Engineer: The target is a pentatricopeptide repeat-containing protein from asterids: MDFKLRNFDSAPYTIWLIGLCQAGRSEEALKIFNILEECGINVSPPSCVMLIRNLCREQNLDQAMDIFLYTLEKGFMLMPRICNQLLKCLLCSQGKAKHALDLVNRMKSMGYDLDSCLHQTTKFLLRGHWNTREMENASPGQTL

The starting nanobody, numbered sequentially along its chain, is: EVQLVESGGGLVQAGGSLRLSCVASGIDLQFSRLAWYRQPPGNERDWVATIKYVSKRYADSVKGRFTVSRDNAKNTLYLQMNSLEPEDTATYYCWDESHNIWGQGTLVTVSS

Here is the predicted structure of the unmutated complex.
């Protein structure tokens, strides 16, 4: 039934996805995301930003990373604020520092200006928000 | 060294179910485009399913019966196979497109 779904107006689904994010219903928003993707309809950058932001607030970082990686695959350049929010969440989460590094490397290959994108993350590090023990216990490949 | 190791294959009767596992080491599967392929006896490898981040795609012959999934904590790719048919008999391989690495394969035999 993929053909039938491709013929209908996707704007109501995009509005619905954003509304679900605003209501804190990220699991339902992800279902709409998957429907649009299965139909071959690109999920809009504003929808991706809303998803990433709410998933980060819910500490659902694996799914937030999946949405961000989706944006990289589609060539969407997201605003530095959301990039830094995700990176900070990853760096503060146990066992996720390597993921933050891998993400930064992918952002670099996509043409992000890492100096401007990482500015808030650098301030976060300088203020000592990092747990030094967590960084020392990270896998050998997890460095910043 | 990057490795992919499949398991969970075996003999099953038609209509049955199996879950295949593909455990990765040396890479993080979340950052990879991953796929399942199968090679029926004496034939070429056929695409079965792909998982890329949030996106999942399936060959028409398995749609509705097979489900691909990823467990990031275990660094494992899964293929849940339901309503198996004799035509599903094949060696199943996982593939990491990002590194162009194949697993060794796991044999699935579906008897009538």
């Amino acid at each position: 039934m993929d053909f039938k779904l491709r013929n209908f107006d996707s704007a109501p689904y995009t509005i619905w996805l954003i509304g679900l994010c605003q209501a804190g219903r990220s699991e339902e928003a992800l279902k709409i995301f998957n429907i649009l993707e299965e139909c071959g309809i690109n999920v809009s950058p504003p929808s991706c930003v809303m998803l990433i932001r709410n998933l980060c607030r819910e500490q659902n970082l694996d799914q937030a990373m999946d949405i961000f990686l989706y944006t990289l695959e589609k060539g969407f350049m997201l605003m530095p604020r959301i990039c830094n929010q995700l990176l900070k969440c990853l760096l503060c989460s146990q066992g996720k520092a390597k993921h933050a590094l891998d993400l930064v490397n992918r952002m670099k290959s996509m043409g992000y200006d890492l100096d401007s994108c990482l500015h808030q993350t650098t301030k976060f590090l300088l203020r000592g928000h990092w747990n030094t023990r967590e960084m020392e216990n990270a896998s050998p490949g997890q460095t910043l | 060294e990057v490795q992919l190791v499949e398991s969970g294959g075996g003999l099953v009767q038609a209509g049955g179910s199996l879950r295949l596992s593909c455990v990765a080491s040396g890479i993080d599967l979340q950052f990879s485009r991953l796929a399942w392929y199968r090679q029926p006896p004496g034939n070429e490898r056929d695409w079965v399913a792909t998982i890329k981040y949030v996106s999942k795609r399936y060959a028409d012959s398995v749609k509705g019966r097979f489900t691909v999934s990823r467990d990031n904590a275990k660094n494992t790719l899964y293929l849940q196979m339901n309503s198996l048919e004799p035509e599903d008999t094949a060696t199943y391989y996982c593939w990491d497109e990002s590194h162009n690495i194949w697993g060794q394969g796991t044999l699935v035999t579906v008897s009538s």

Analyst: Every structure and binding outcome here is computed, and none is measured.

Engineer: What do Y53H and S55Y, both in the binder's CDR2, do to affinity?

Analyst: They reduce predicted affinity. Y53 lies against the target's D66, L69 and E73 and hydrogen-bonds to its R106, while S55 hydrogen-bonds to target E37. The variant cannot be placed reliably on the target, so neither mutation can be singled out. The starting design remains the current lead.

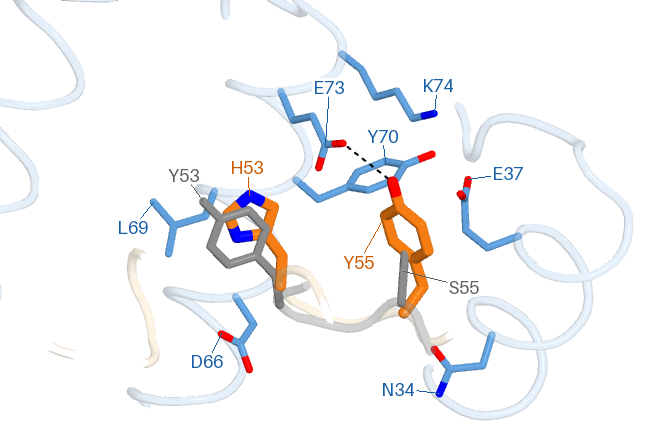
Y53H and S55Y near target E37, D66, L69 and E73, with old side chains gray, new ones orange and target residues blue. The close-ups each come from a single predicted structure, whose polar contacts are dashed; the description keeps to bonds found in a majority of the models.

Engineer: If the binder carried F31Y and S55G, would its binding get stronger?

Analyst: No, it is predicted to weaken sharply. F31, in CDR1, nestles among the target's M65, L69, H99, D102, L103 and R106. A hydroxyl may be unwelcome in that partly nonpolar patch, and glycine removes the side chain that bonds to target E37. Both are guesses, since the variant has no dependable pose.

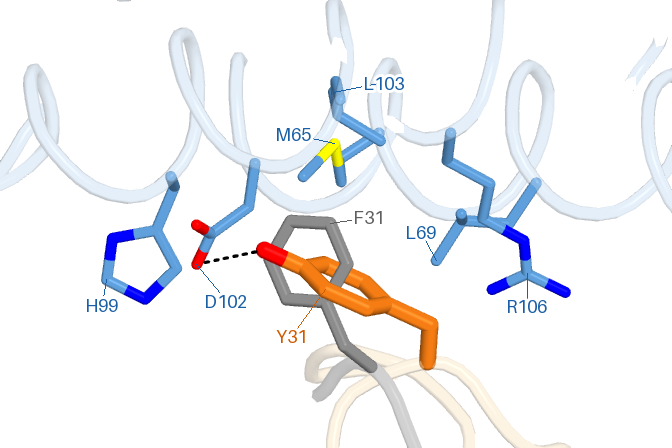
F31Y among target M65, L69, H99, D102, L103 and R106.

Engineer: Does S55I raise, lower or preserve binding?

Analyst: It raises predicted binding and gives us a new lead. Isoleucine gives up the hydrogen bond to target E37 but still rests against that residue and reaches target F33, which suggests that nonpolar contact pays here. Nearby, binder Y53 gains target Y70 and the V54 backbone bonds to target N34, although F31 loses target M65 and L103.

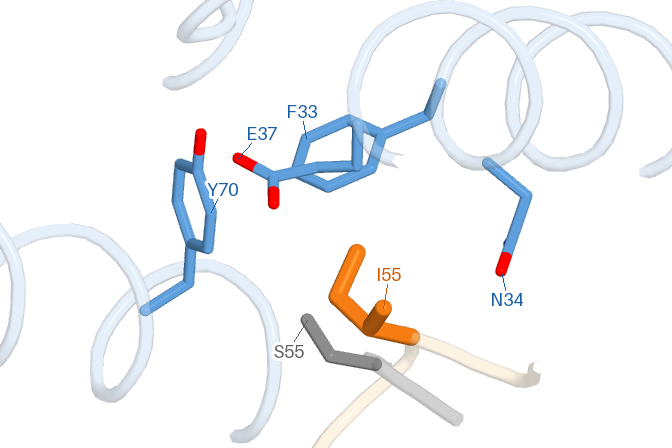
S55I beside target F33, N34, E37 and Y70.

Engineer: Is Y53F an upgrade?

Analyst: More of a sidegrade in the predictions, so it is not kept. Phenylalanine covers the same target residues as tyrosine: D66, L69, Y70 and E73. The ring appears to matter more than the hydroxyl.

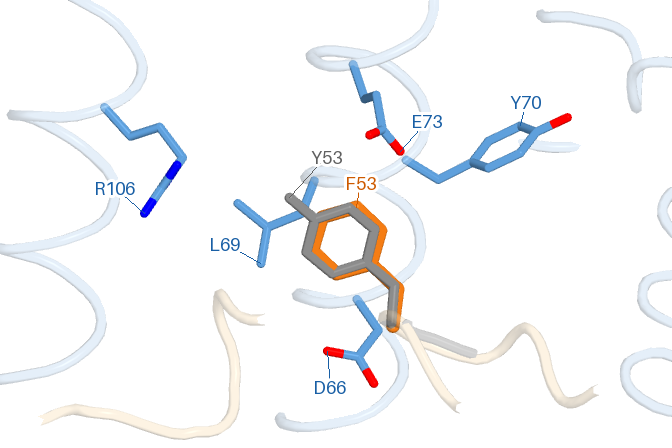
Y53F with target D66, L69, Y70, E73 and R106.

Engineer: Does pairing Y53F with I55Y make a weaker binder?

Analyst: Yes, a much weaker one, as modelled. F53 keeps the ring's contacts, but Y55 meets target E37 without reaching F33, and the binder's V54 loses its backbone bond to target N34. Since Y53F alone is neutral, I55Y is the likely cause, perhaps because its ring is too bulky to sit where isoleucine does.

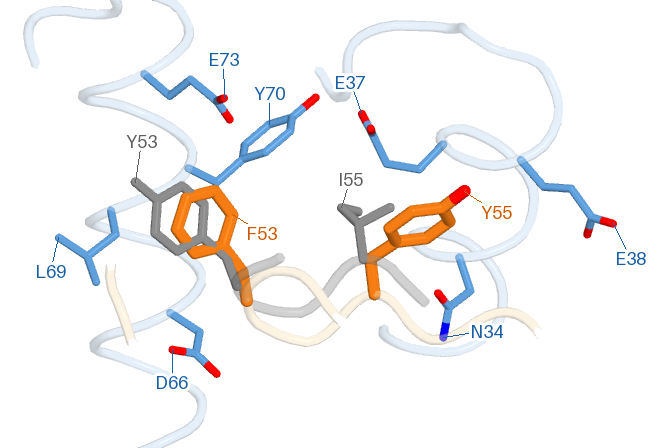
Y53F and I55Y near target N34, E37, D66, L69 and Y70.

Engineer: What happens to affinity with L29I and I55T?

Analyst: Computed affinity falls. Binder position 29, in CDR1, has no lasting target contact with either residue. Threonine branches like isoleucine but is smaller and more polar, and it only grazes the target's N34, E37 and Y70, leaving F33 behind. That lost packing plausibly matters, though L29I could contribute.

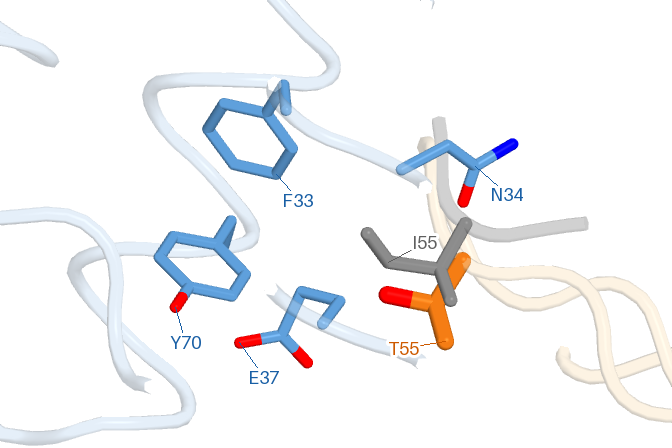
I55T beside target F33, N34, E37 and Y70.

Engineer: Would R57Y strengthen binding?

Analyst: No, binding is expected to weaken greatly. R57, in CDR2, hydrogen-bonds to the backbone of target E37 and lies along E38. Tyrosine merely brushes those two, and the bond from binder V54 to target N34 disappears. A long, positive side chain probably suits this acidic spot better than a neutral ring.

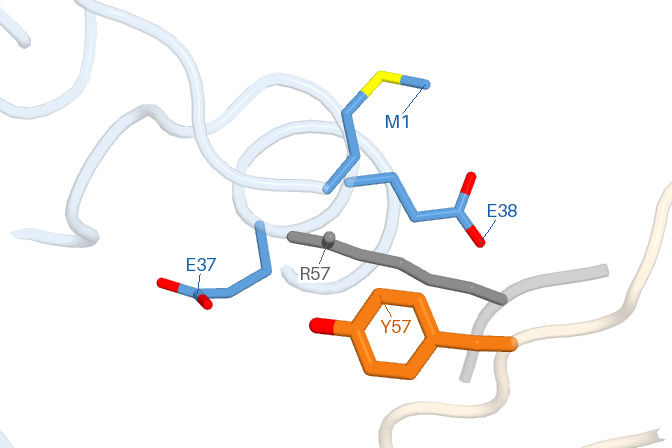
R57Y near target M1, E37 and E38.

Engineer: Do F31L and Y53F together raise, lower or preserve binding?

Analyst: They preserve predicted binding, and the current lead still carries only S55I. L31 keeps the target's L69 and R106 but drops D102, while F53 matches tyrosine's contacts. Position 31 apparently does not need an aromatic ring.

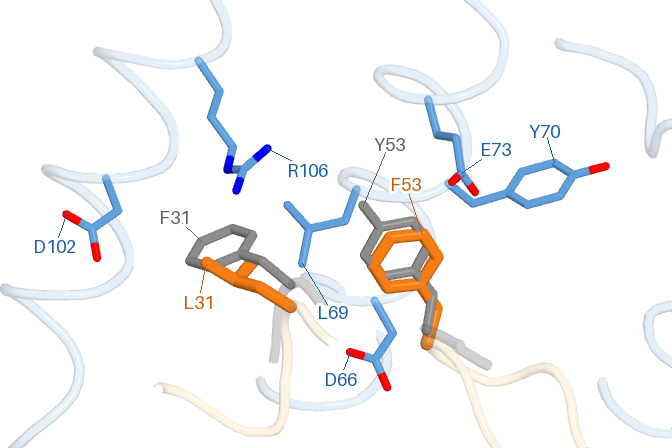
F31L and Y53F with target D66, L69, Y70, E73, D102 and R106.

Engineer: Is D28E with Y53D an upgrade?

Analyst: No, a large predicted downgrade. D28, in CDR1, already sits near the like-charged target D102, and glutamate keeps that charge. Y53D replaces a well-packed ring with an acid beside the target's D66 and E73. Repulsion and lost packing are reasonable suspects, but no trustworthy pose emerges to check them against.

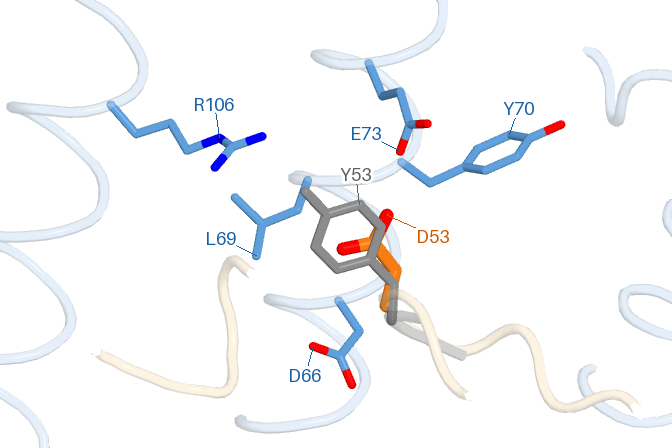
Y53D near target D66, L69, Y70, E73 and R106.

Engineer: Do I55S and R57T make this a weaker binder?

Analyst: Yes, it is predicted to be weaker. Serine keeps target E37 but loses F33. The short, uncharged threonine loses arginine's bond to the target's E37 backbone and hardly reaches E38. Both mutations thin the contact with this helix, and their shares cannot be separated.

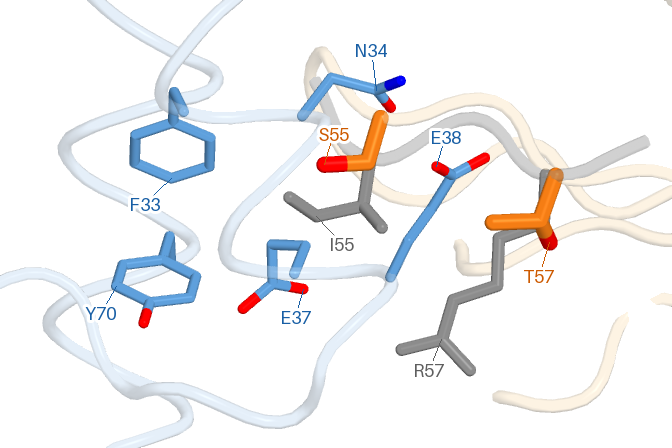
I55S and R57T beside target F33, N34, E37, E38 and Y70.

Engineer: What do D28T and F31L do to affinity?

Analyst: They raise predicted affinity, and both join S55I in the current lead. T28 hydrogen-bonds to the target's K98 and D102, where aspartate puts two negative charges close together. L31 contacts the target's M65 as well as L69, D102 and R106, and its backbone bonds to R106. F31L is neutral alongside Y53F, so relief of repulsion is an attractive explanation, but no variant isolates D28T.

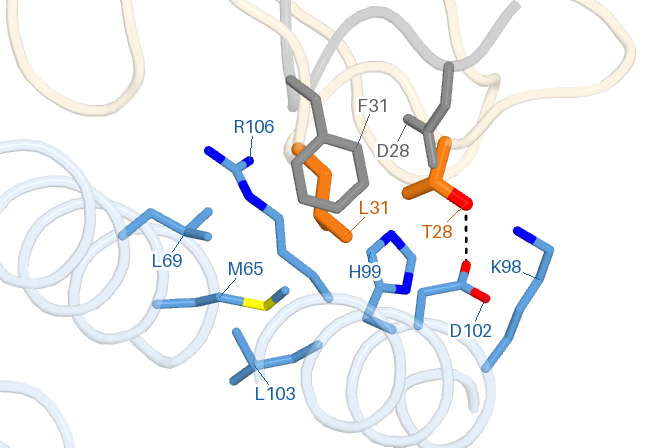
D28T and F31L among target M65, L69, K98, D102 and R106.

Engineer: If that lead carried Q30L and L31F, would binding get stronger?

Analyst: No, modelled binding weakens instead. Q30, in CDR1, hydrogen-bonds to the target's D66 and the backbone of D62 while resting on M65. Leucine's side chain cannot make those bonds and only skims the surface. F31 also lacks the contact with target M65 and the backbone bond to R106, so either mutation could be costly.

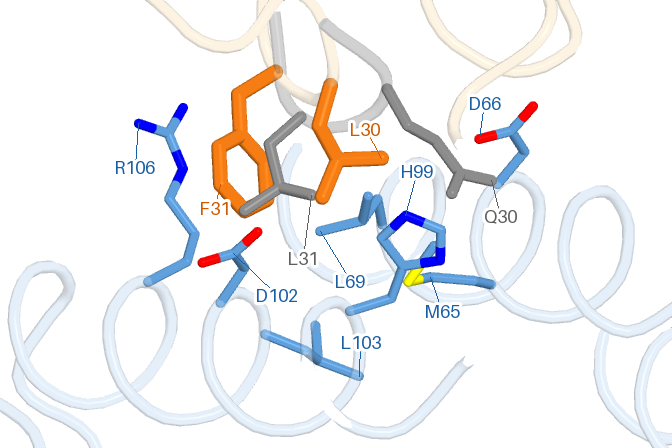
Q30L and L31F near target M65, D66, L69, D102 and R106.

Engineer: Does K56R raise, lower or preserve binding?

Analyst: It preserves binding in the prediction, so the current lead stands. K56, in CDR2, has only a glancing contact with target N34, whereas R56 bonds to it through the backbone. Binder V54 and I55 gain target Y70, but I55 loses target N34. The charge is unchanged, and these small shifts seem to cancel.

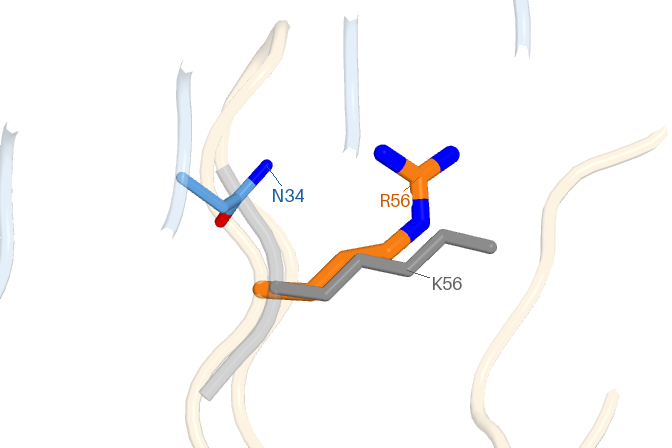
K56R beside target N34.

Engineer: Is R33L with Y53I an upgrade?

Analyst: No, a steep computed downgrade. The binder's R33, in CDR1, forms a salt bridge with target E73, despite lying near the positive target R106. Leucine cannot keep that bridge, and Y53I removes the ring covering the target's D66, L69 and E73. Either loss may matter, but the variant has no reliable placement to inspect.

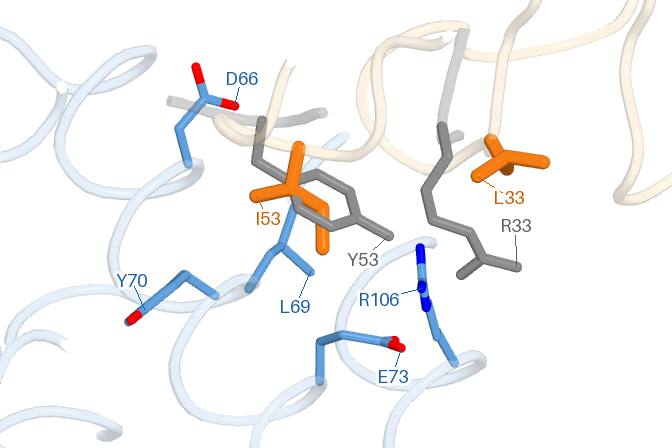
R33L and Y53I near target D66, L69, Y70, E73 and R106.

Engineer: Does T28S make a weaker binder?

Analyst: Yes, far weaker by prediction. Threonine's hydrogen bonds to the target's K98 and D102 vanish, leaving serine in faint contact with D102, and binder L31 slips off target M65. Both side chains have a hydroxyl, so threonine's methyl group may be what holds it in a useful orientation.

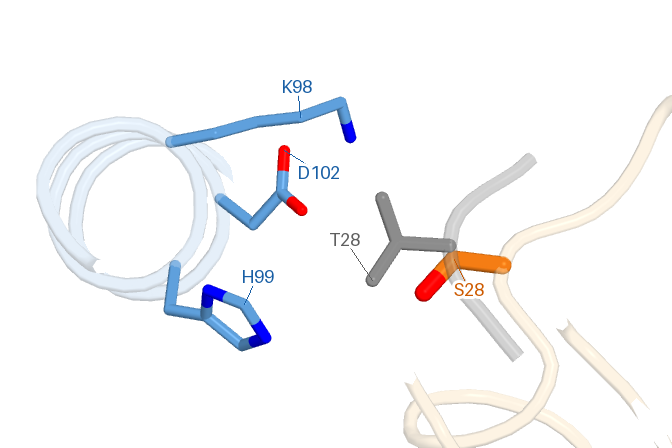
T28S beside target K98, H99 and D102.

Engineer: What do K56R and S98T together do to affinity?

Analyst: They raise computed affinity, and both enter the current lead. R56 lightly touches the target's N34 and D66, where lysine grazes only N34. Binder position 98, in CDR3, makes no persistent contact before or after. Because K56R alone is neutral, the gain seems to need S98T, by itself or in combination. The contacts do not explain it: binder V54 gains target Y70, but it does so with K56R alone too.

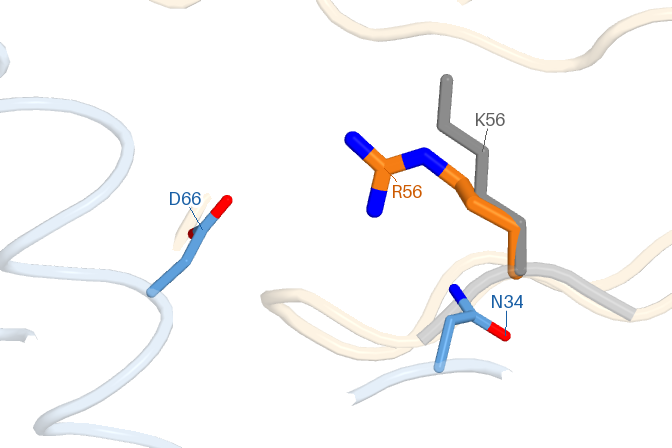
K56R near target N34 and D66.

Engineer: Would binding get stronger with T28I and R57K?

Analyst: No, it is expected to weaken. Isoleucine lies against the target's K98 and H99 but cannot make threonine's hydrogen bonds to K98 and D102. Lysine keeps the charge at binder position 57, yet leaves target E38 and scarcely meets E37. The salt bridge from binder K63 to target E38 also goes, as does the contact between I55 and target F33. Either mutation could be responsible.

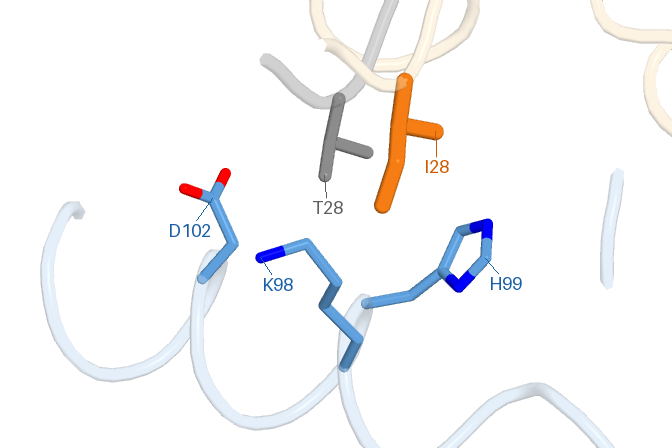
T28I beside target K98, H99 and D102.

Engineer: Which design comes out best overall?

Analyst: The one carrying D28T, F31L, S55I, K56R and S98T. It is predicted to bind far better than the starting nanobody, with a confidently modelled interface. Its sequence is: EVQLVESGGGLVQAGGSLRLSCVASGITLQLSRLAWYRQPPGNERDWVATIKYVIRRYADSVKGRFTVSRDNAKNTLYLQMNSLEPEDTATYYCWDETHNIWGQGTLVTVSS

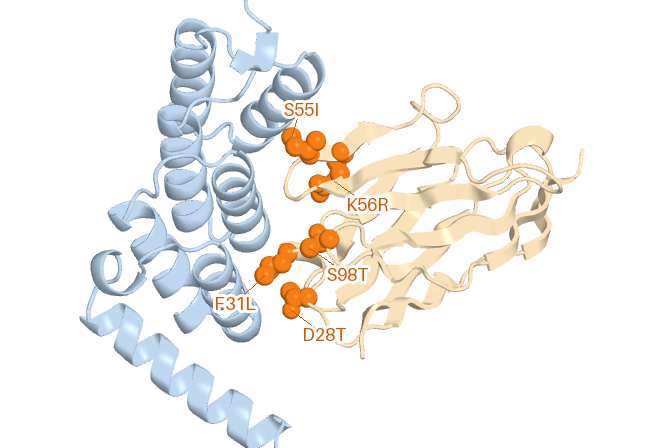
The final complex, with the target pale blue, the binder pale orange and the side chains that differ from the start as orange spheres.

Engineer: What does this target want from a binder?

Analyst: The predictions favor CDR1 and CDR2 packed against its helices, with polar partners for its many acidic residues. In CDR1, that means threonine at 28 to bond with target K98 and D102, glutamine at 30 for target D62 and D66, and a hydrophobic residue such as leucine at 31 against target M65, L69 and R106.

In CDR2, they favor tyrosine or phenylalanine at 53 over target D66, L69 and E73, then valine at 54 and isoleucine at 55 against target F33 and Y70, and arginine at 57 beside target E38. The binder's R33 and framework K63 and R70 form salt bridges with the target's E73, E38 and D66, respectively, and framework N72 bonds to target D62. The R56 and T98 pair is also favored, for unclear reasons.

The predictions argue against serine at 28, tyrosine at 57, and small polar residues or tyrosine at 55. Variants that strip the polar side chain from 28 or 30, or put histidine, aspartate or isoleucine at 53, also fare worse, though that evidence comes only from paired mutations.